Side-chain choices for a minibinder against an anti-sigma factor antagonist

A surface that mixes hydrophobic patches with many arginines poses an awkward chemical problem: a binder has to cover the greasy parts without leaving nearby charges cut off from both water and partners. The site on this target, an anti-sigma factor antagonist, was such a surface, and the binder was a helical protein of 64 residues. All structures and binding outcomes described here were computed, and none was measured.

The target sequence: MTPDAHDRAAPRNGDAAAGTGPPPGALPGRAAPSAPPPANRYAYTRRTGPYTVVVVAGEIDVASADLLADHLTAAVGGPGAPDVLVDLREVAFLDCSGLRVLCRAEATARAGGGRLRLVCDQPRMHRLLRAARLLGRFPPLADLPSAPPGAPPRGPSLK

The starting binder sequence: PSFRDITSEEIAAAFEAIERRVPADIFREAEDKLSDEELEEFLFQVAGDPEAAERYERRLAALA

Predicted starting complex, target first:
Amino acid sequence: MTPDAHDRAAPRNGDAAAGTGPPPGALPGRAAPSAPPPANRYAYTRRTGPYTVVVVAGEIDVASADLLADHLTAAVGGPGAPDVLVDLREVAFLDCSGLRVLCRAEATARAGGGRLRLVCDQPRMHRLLRAARLLGRFPPLADLPSAPPGAPPRGPSLK
Amino acid sequence: PSFRDITSEEIAAAFEAIERRVPADIFREAEDKLSDEELEEFLFQVAGDPEAAERYERRLAALA
Repeated sequence: MTPDAHDRAAPRNGDAAAGTGPPPGALPGRAAPSAPPPANRYAYTRRTGPYTVVVVAGEIDVASADLLADHLTAAVGGPGAPDVLVDLREVAFLDCSGLRVLCRAEATARAGGGRLRLVCDQPRMHRLLRAARLLGRFPPLADLPSAPPGAPPRGPSLK
Repeated sequence: PSFRDITSEEIAAAFEAIERRVPADIFREAEDKLSDEELEEFLFQVAGDPEAAERYERRLAALA
């Protein structure tokens, strides 16, 4: 209850002390244990059907690659065999720091029995990936794949 | 000849080596100026040879 009545000056009863810590009823630091990693300027993660999508944007270089790596590590470290898509279609620039973190995440996903694939449709990005020999290791997709329509058993699926 | 057998870890090590030698601005110039074959060579020969990295940087500057 918010006592709004006569307490309008200094005599809020909390004035006597330091609040022994922030709101005990709220857990802002752990509001949702199943929440994805926090978005940052370079990456955010979402789920799309059976796979985890890490969307990457901006310039990925030595100053930003670790922020992308945070999302990649979380995505490939999930339970089961991870199926991760890294969407590079909004990347403005990516250098060897970006390629390094992509290659390490791909190796980690493979070691976990899963896979990491790239989504890229920019000719410049496709050329860079070819030169880096990444097309043979994880072939890029032009668009995000969809979940198959009419997949069985989610309620009113007919046939 | 054996570059077809390069592992993801070896590729990552090559990129770490380039990262230490080639700032982002130079990498951008290489991507803009080099042919496809030159770019592949830059990524894999330069990573193993610091003197080659300097030669490629000078070649890129001459192409501007």

Each round made one substitution in the running best, which was initially the starting binder. A substitution was carried forward only if it improved the score.

The first round put lysine in place of binder Arg28, a second-helix residue that formed a salt bridge with target Glu59 and rested against target Phe93. The modelled interaction was essentially unchanged, so arginine stayed. Lysine made the same contacts, suggesting that either long, positively charged side chain could serve here.

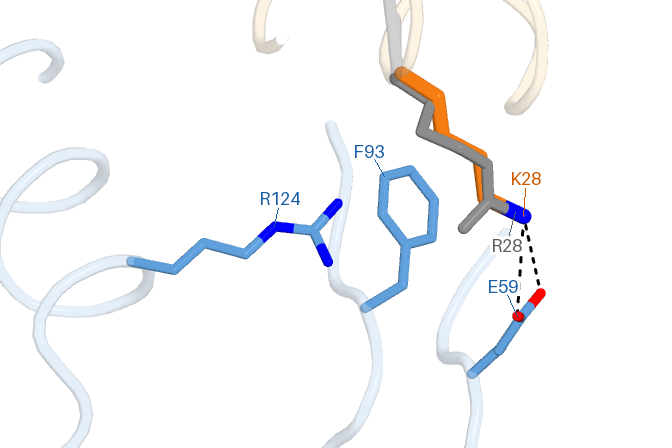
Lysine in place of binder Arg28 near target Glu59, Phe93 and Arg124, with the old side chain gray, the new one orange and target residues blue. Each close-up shows one of several predicted models, with close polar atoms joined by dashes; the description keeps to bonds found in a majority of the models.

Round two tried tryptophan in place of Glu16, in the binder's first helix. The glutamate lay against target Arg100 and formed a salt bridge with target Arg104. This variant was inferior by the score and was set aside. Tryptophan still touched Arg100 but could not pair with Arg104, and its broad ring apparently did not make up for the missing charge.

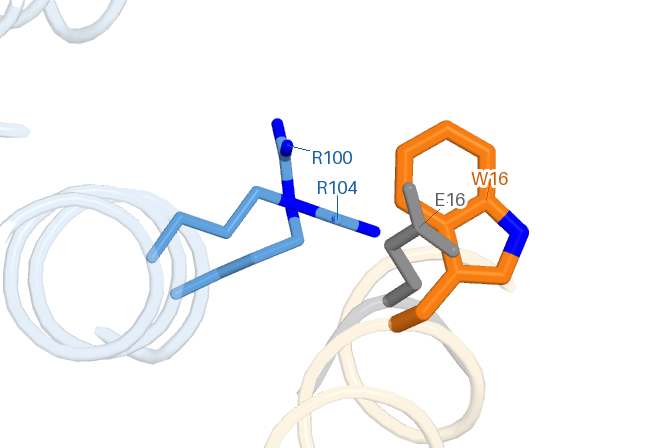
Tryptophan in place of binder Glu16, with target Arg100 and Arg104.

In round three, valine stood in place of binder Arg28, the partner of target Glu59 and Phe93. The modelled interaction got weaker, and arginine remained. Valine kept the Phe93 contact but lost the salt bridge. Although binder Ser8 gained contact with target Ala107, and binder Phe15 with target Leu134, the lost charge pair probably mattered more.

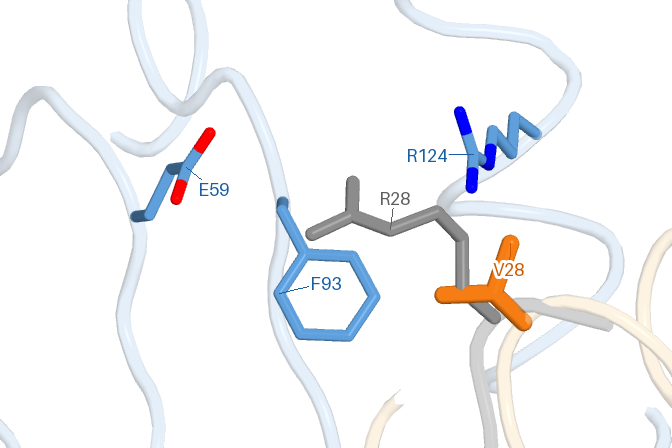
Valine in place of binder Arg28, with target Glu59, Phe93 and Arg124.

Leucine in place of Phe3 came in round four. The phenylalanine sat in the binder's opening loop and leaned on target Arg133. By the score the two designs were about level, and the running best stood. Leucine made no lasting contact with the target, which implied that the original contact had contributed little.

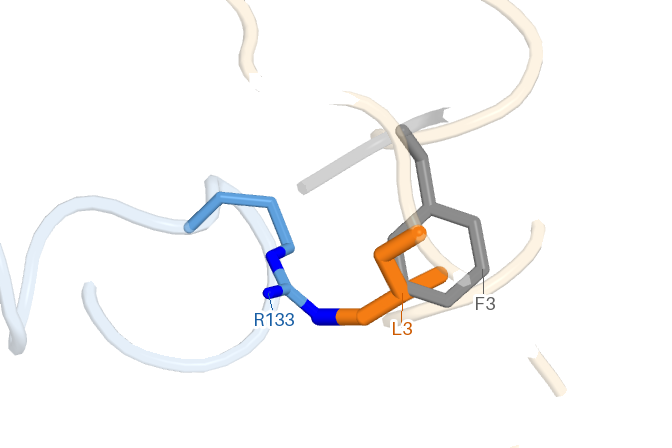
Leucine in place of binder Phe3, with target Arg133.

Round five put phenylalanine in place of Leu39, which touched target Ala131 from the binder's third helix. The modelled interaction got much stronger, and this variant became the running best. The ring reached target Arg127 and Leu128 as well as Ala131. Elsewhere, binder Ser8 met target Ala107 and binder Phe15 met target Leu134, but those contacts had also appeared in the inferior Val28 variant. The likelier explanation was therefore local: a larger, flat side chain covered nonpolar surface that leucine had left open.

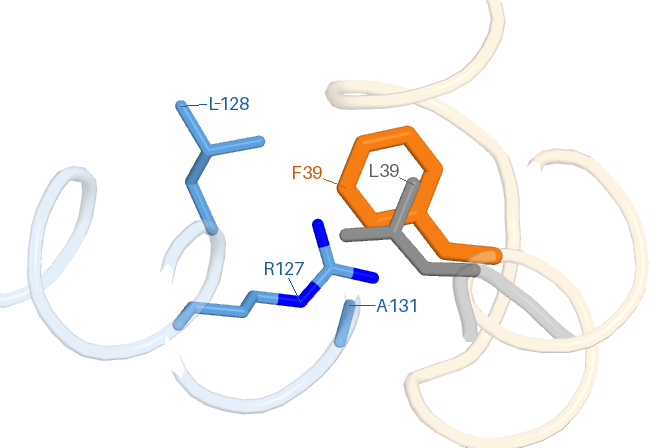
Phenylalanine in place of binder Leu39, with target Arg127, Leu128 and Ala131.

With Phe39 retained, round six introduced aspartate in place of Leu34, in the loop between the binder's second and third helices. The leucine's backbone formed a hydrogen bond with target Arg127. The variant was far inferior by the score and was dropped. It could not be placed reliably on the target, so no contacts could explain the result. Possibly the leucine side chain helped hold the loop in shape, a job ill suited to a small, charged group.

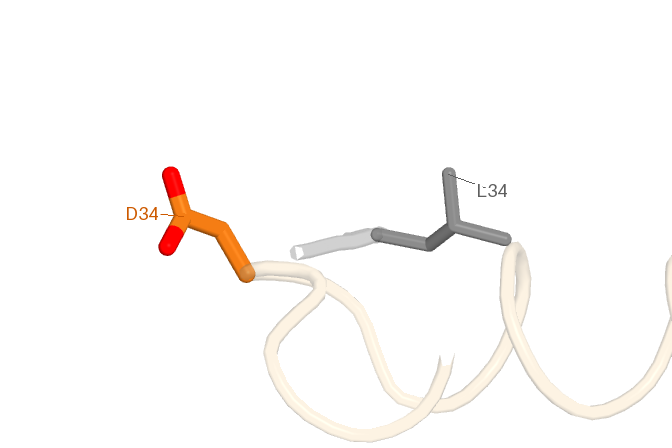
Aspartate in place of binder Leu34, with the variant laid onto the earlier design's pose and no target residue close enough to be drawn.

Round seven tested leucine in place of Ile11, a residue of the binder's first helix that contacted target Cys103, Leu134 and Arg137. The result was superior by the score, and Leu11 joined Phe39 in the running best. In this model leucine touched only Arg137, so the contacts did not account for the gain. Leucine generally suits a helix better than isoleucine, which branches close to the backbone, and that may have helped.

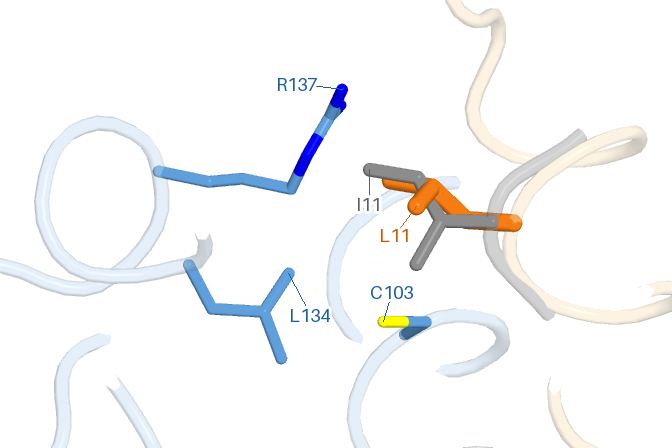
Leucine in place of binder Ile11, with target Cys103, Leu134 and Arg137.

In round eight the substitution was tryptophan in place of Glu40, on the binder's third helix. The glutamate touched target Ala131 and Arg133 and formed a salt bridge with the latter. The modelled interaction weakened, so glutamate was kept. Tryptophan lay against Arg133 but gave up both the salt bridge and the Ala131 contact. As at binder position 16, an opposite charge seemed to suit the arginine better than aromatic bulk did.

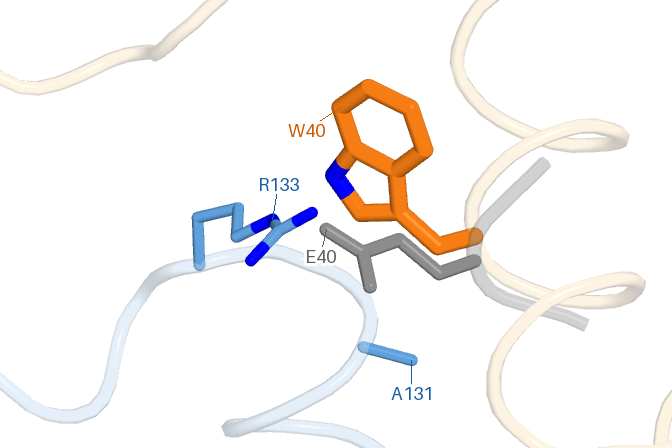
Tryptophan in place of binder Glu40, with target Ala131 and Arg133.

Round nine put glutamate in place of binder Arg28, which paired with target Glu59, touched Phe93 and sat near the like charge of target Arg124. The modelled interaction became much weaker, and the substitution was discarded. The Phe93 contact survived, but the Glu59 bridge did not. Binder Glu31 also lost its packing and salt bridge with Arg124, while binder Ala12 picked up contact with target Arg100. Valine had merely removed an attraction; glutamate probably added repulsion from Glu59 and disturbed the neighbouring charge pair.

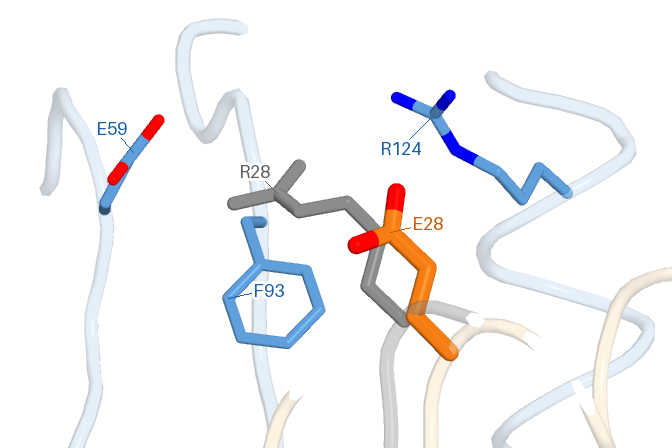
Glutamate in place of binder Arg28, with target Glu59, Phe93 and Arg124.

Isoleucine in place of Ala12 followed in round ten. In the running best, this alanine on the binder's first helix only grazed target Arg100. The modelled interaction got stronger, and Ile12 was carried forward with Leu11 and Phe39. Isoleucine settled against target Cys103 and Arg104, although binder Ser8 lost touch with target Ala107. The larger hydrophobic side chain probably filled space that a methyl group could not reach.

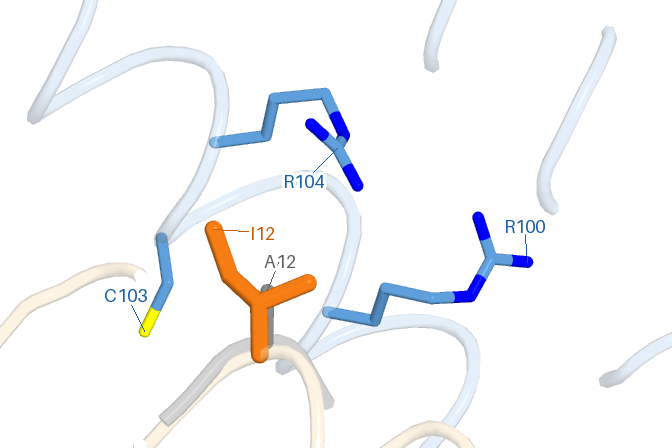
Isoleucine in place of binder Ala12, with target Arg100, Cys103 and Arg104.

Round eleven tried glutamate in place of Phe44, on the binder's third helix. This phenylalanine had touched target Ala132 and Arg133 in the starting design but had no consistent target contact in the running best. The score hardly moved, and phenylalanine stayed. Glutamate only brushed Arg133 and formed no salt bridge, suggesting that a negative charge merely in the vicinity of an arginine offered little.

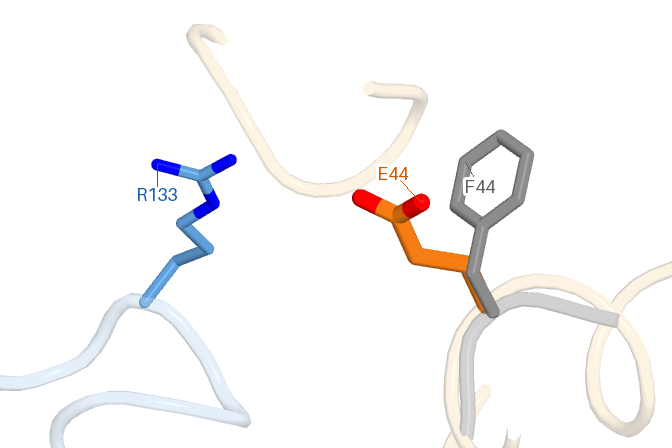
Glutamate in place of binder Phe44, with target Arg133.

Round twelve put phenylalanine in place of binder Leu34, the loop residue whose backbone bonded to target Arg127. The variant was comparable by the score and was not adopted. The hydrogen bond persisted, and binder Phe44 regained contact with target Arg133. Taken with the aspartate result, this suggested that the loop needed a hydrophobic side chain here but was flexible about its shape.

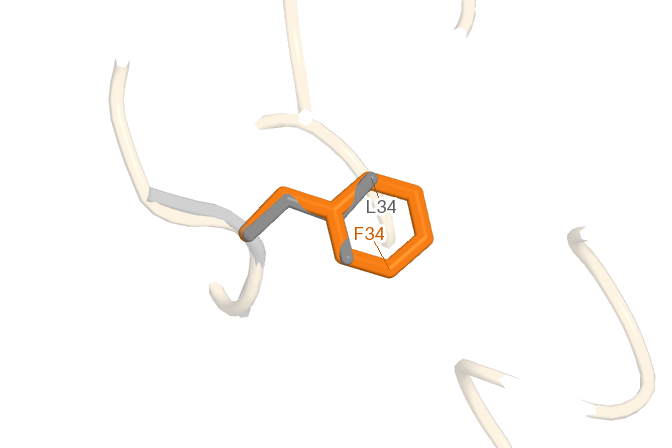
Phenylalanine in place of binder Leu34, with no target residue close enough to be drawn.

Proline in place of Asp25 was the substitution in round thirteen. The aspartate, early in the binder's second helix, had no regular partner on the target. The modelled interaction held steady, and the running best was unchanged. Proline made no stable target contact either. It often disrupts helices but is more easily accommodated in a first turn, which may explain the tolerance.

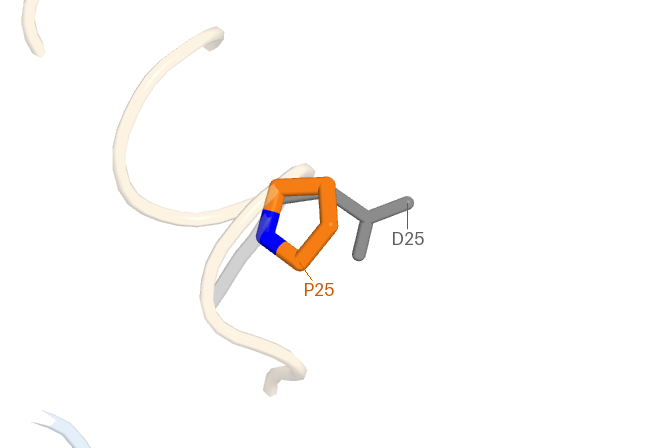
Proline in place of binder Asp25, with no target residue near enough to be shown.

Round fourteen repeated lysine in place of binder Arg28, now alongside Leu11, Ile12 and Phe39. The arginine still engaged target Glu59 and Phe93 and lay close to target Arg124. Again the designs scored about alike, and arginine was retained. Lysine preserved the salt bridge and the packing without the close approach to Arg124, and binder Phe44 touched target Arg133. Pairing with Glu59 appeared to matter more than easing the nearby like-charge encounter.

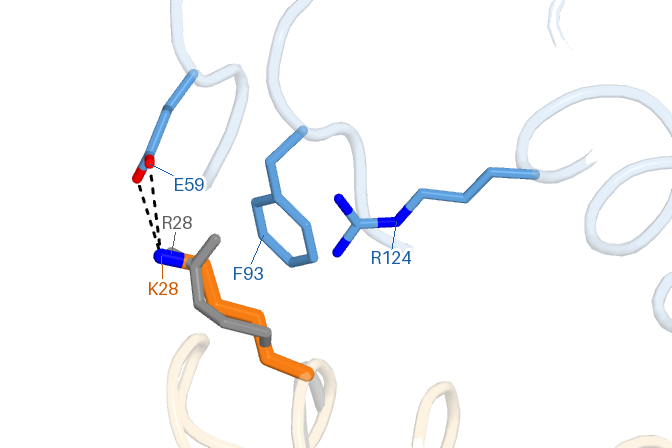
Lysine in place of binder Arg28, with target Glu59, Phe93 and Arg124.

In round fifteen, glutamate went in place of Ile18, which rested on target Cys96 from the binder's first helix. This design proved far inferior by the score and was not kept. Glutamate still reached Cys96, and binder Phe44 gained contact with target Arg133, so the contacts alone did not explain the drop. A plausible cause was the cost of drawing a charge out of water into a nonpolar spot with no partner.

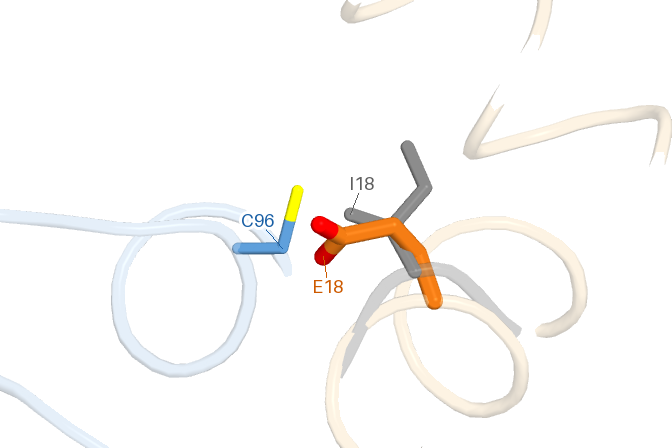
Glutamate in place of binder Ile18, with target Cys96.

Round sixteen examined proline in place of Glu31, late in the binder's second helix. The glutamate packed against target Arg124 and formed a salt bridge with it, while its backbone bonded to target Arg127. The modelled interaction got much weaker, and glutamate stayed. Proline kept only the backbone bond. Binder Ala24 lost contact with target Asp61 and Phe93, binder Arg28 no longer lay near Arg124, and binder Ile6 and Phe44 both came against target Arg133. Besides removing a salt bridge, proline probably distorted the helix and shifted how it sat.

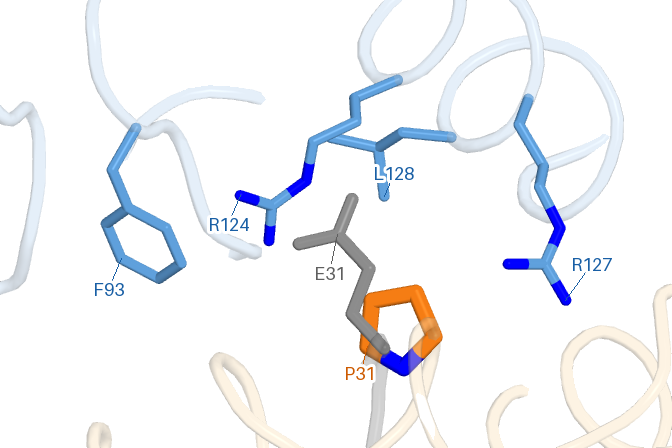
Proline in place of binder Glu31, with target Phe93, Arg124, Arg127 and Leu128.

Round seventeen put tryptophan in place of binder Ile18, the neighbour of target Cys96. A large weakening of the modelled interaction followed, and isoleucine remained. Tryptophan touched Cys96 too, but binder Leu11 lost a contact it had by then made with target Leu134, while binder Phe44 gained one with target Arg133. The bulky ring may have nudged the first helix out of position. Together with the glutamate result, this pointed to a position sensitive to both size and polarity.

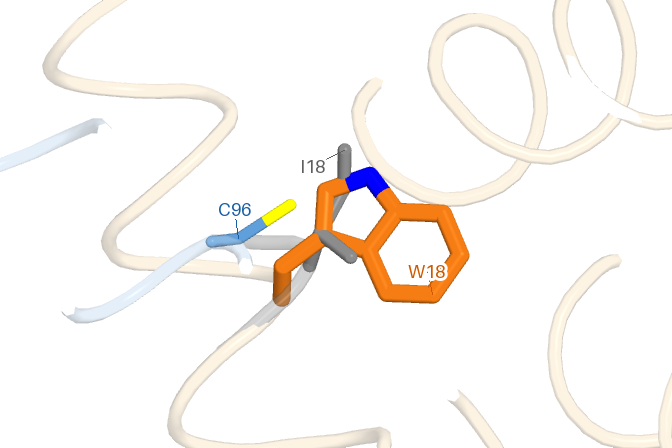
Tryptophan in place of binder Ile18, with target Cys96.

Round eighteen tried histidine in place of Phe27, which reached from the binder's second helix to target Phe93, Asp95, Cys96 and Leu128. The modelled interaction was about as strong as before, and the running best stood. Histidine kept Phe93 and Asp95 but lost Cys96 and Leu128. The contacts did not show why that cost so little, though a polar ring beside Asp95 might have offered some compensation.

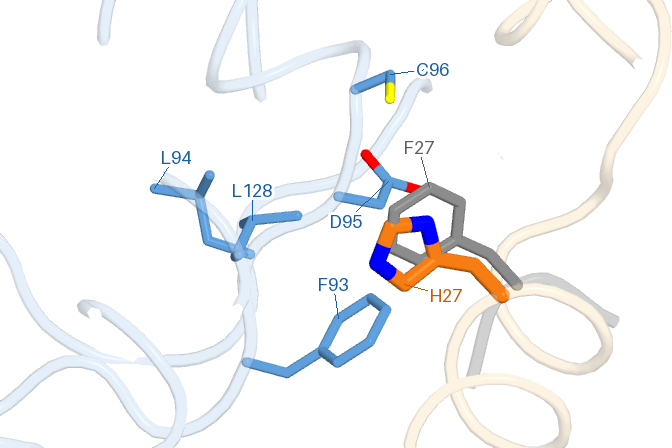
Histidine in place of binder Phe27, with target Phe93, Leu94, Asp95, Cys96 and Leu128.

The best design overall carried leucine in place of Ile11, isoleucine in place of Ala12 and phenylalanine in place of Leu39. It was far superior to the starting binder by the score, and its interface was predicted with confidence.

Its sequence: PSFRDITSEELIAAFEAIERRVPADIFREAEDKLSDEEFEEFLFQVAGDPEAAERYERRLAALA

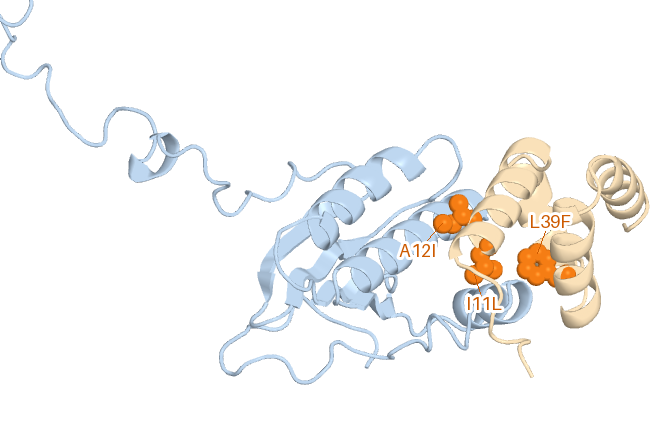
The whole final complex, with the target pale blue, the binder pale orange and the substituted binder side chains Leu11, Ile12 and Phe39 as orange spheres.

Against this target, the predictions favored hydrophobic side chains sized to their positions on the binder: phenylalanine at 39 against target Arg127, Leu128 and Ala131, isoleucine at 12 against target Cys103 and Arg104, leucine at 11, and a compact nonpolar residue at 18 against target Cys96. Loop position 34 accepted either leucine or phenylalanine. Binder Phe15 and Leu43 also lay in the hydrophobic interface, and binder Glu19 paired with target Arg100, though these were never varied.

Around that packing, the predictions favored direct charge pairs: binder glutamates at 16, 31 and 40 facing target Arg104, Arg124 and Arg133, respectively, and arginine or lysine at 28 facing target Glu59. Binder positions 3, 25, 27 and 44 tolerated the one alternative tried at each. The predictions weighed against trading a paired glutamate for tryptophan, removing or reversing the positive charge at 28, placing an acid at 18 or 34, crowding position 18 with a large ring, and putting proline into the helix at 31.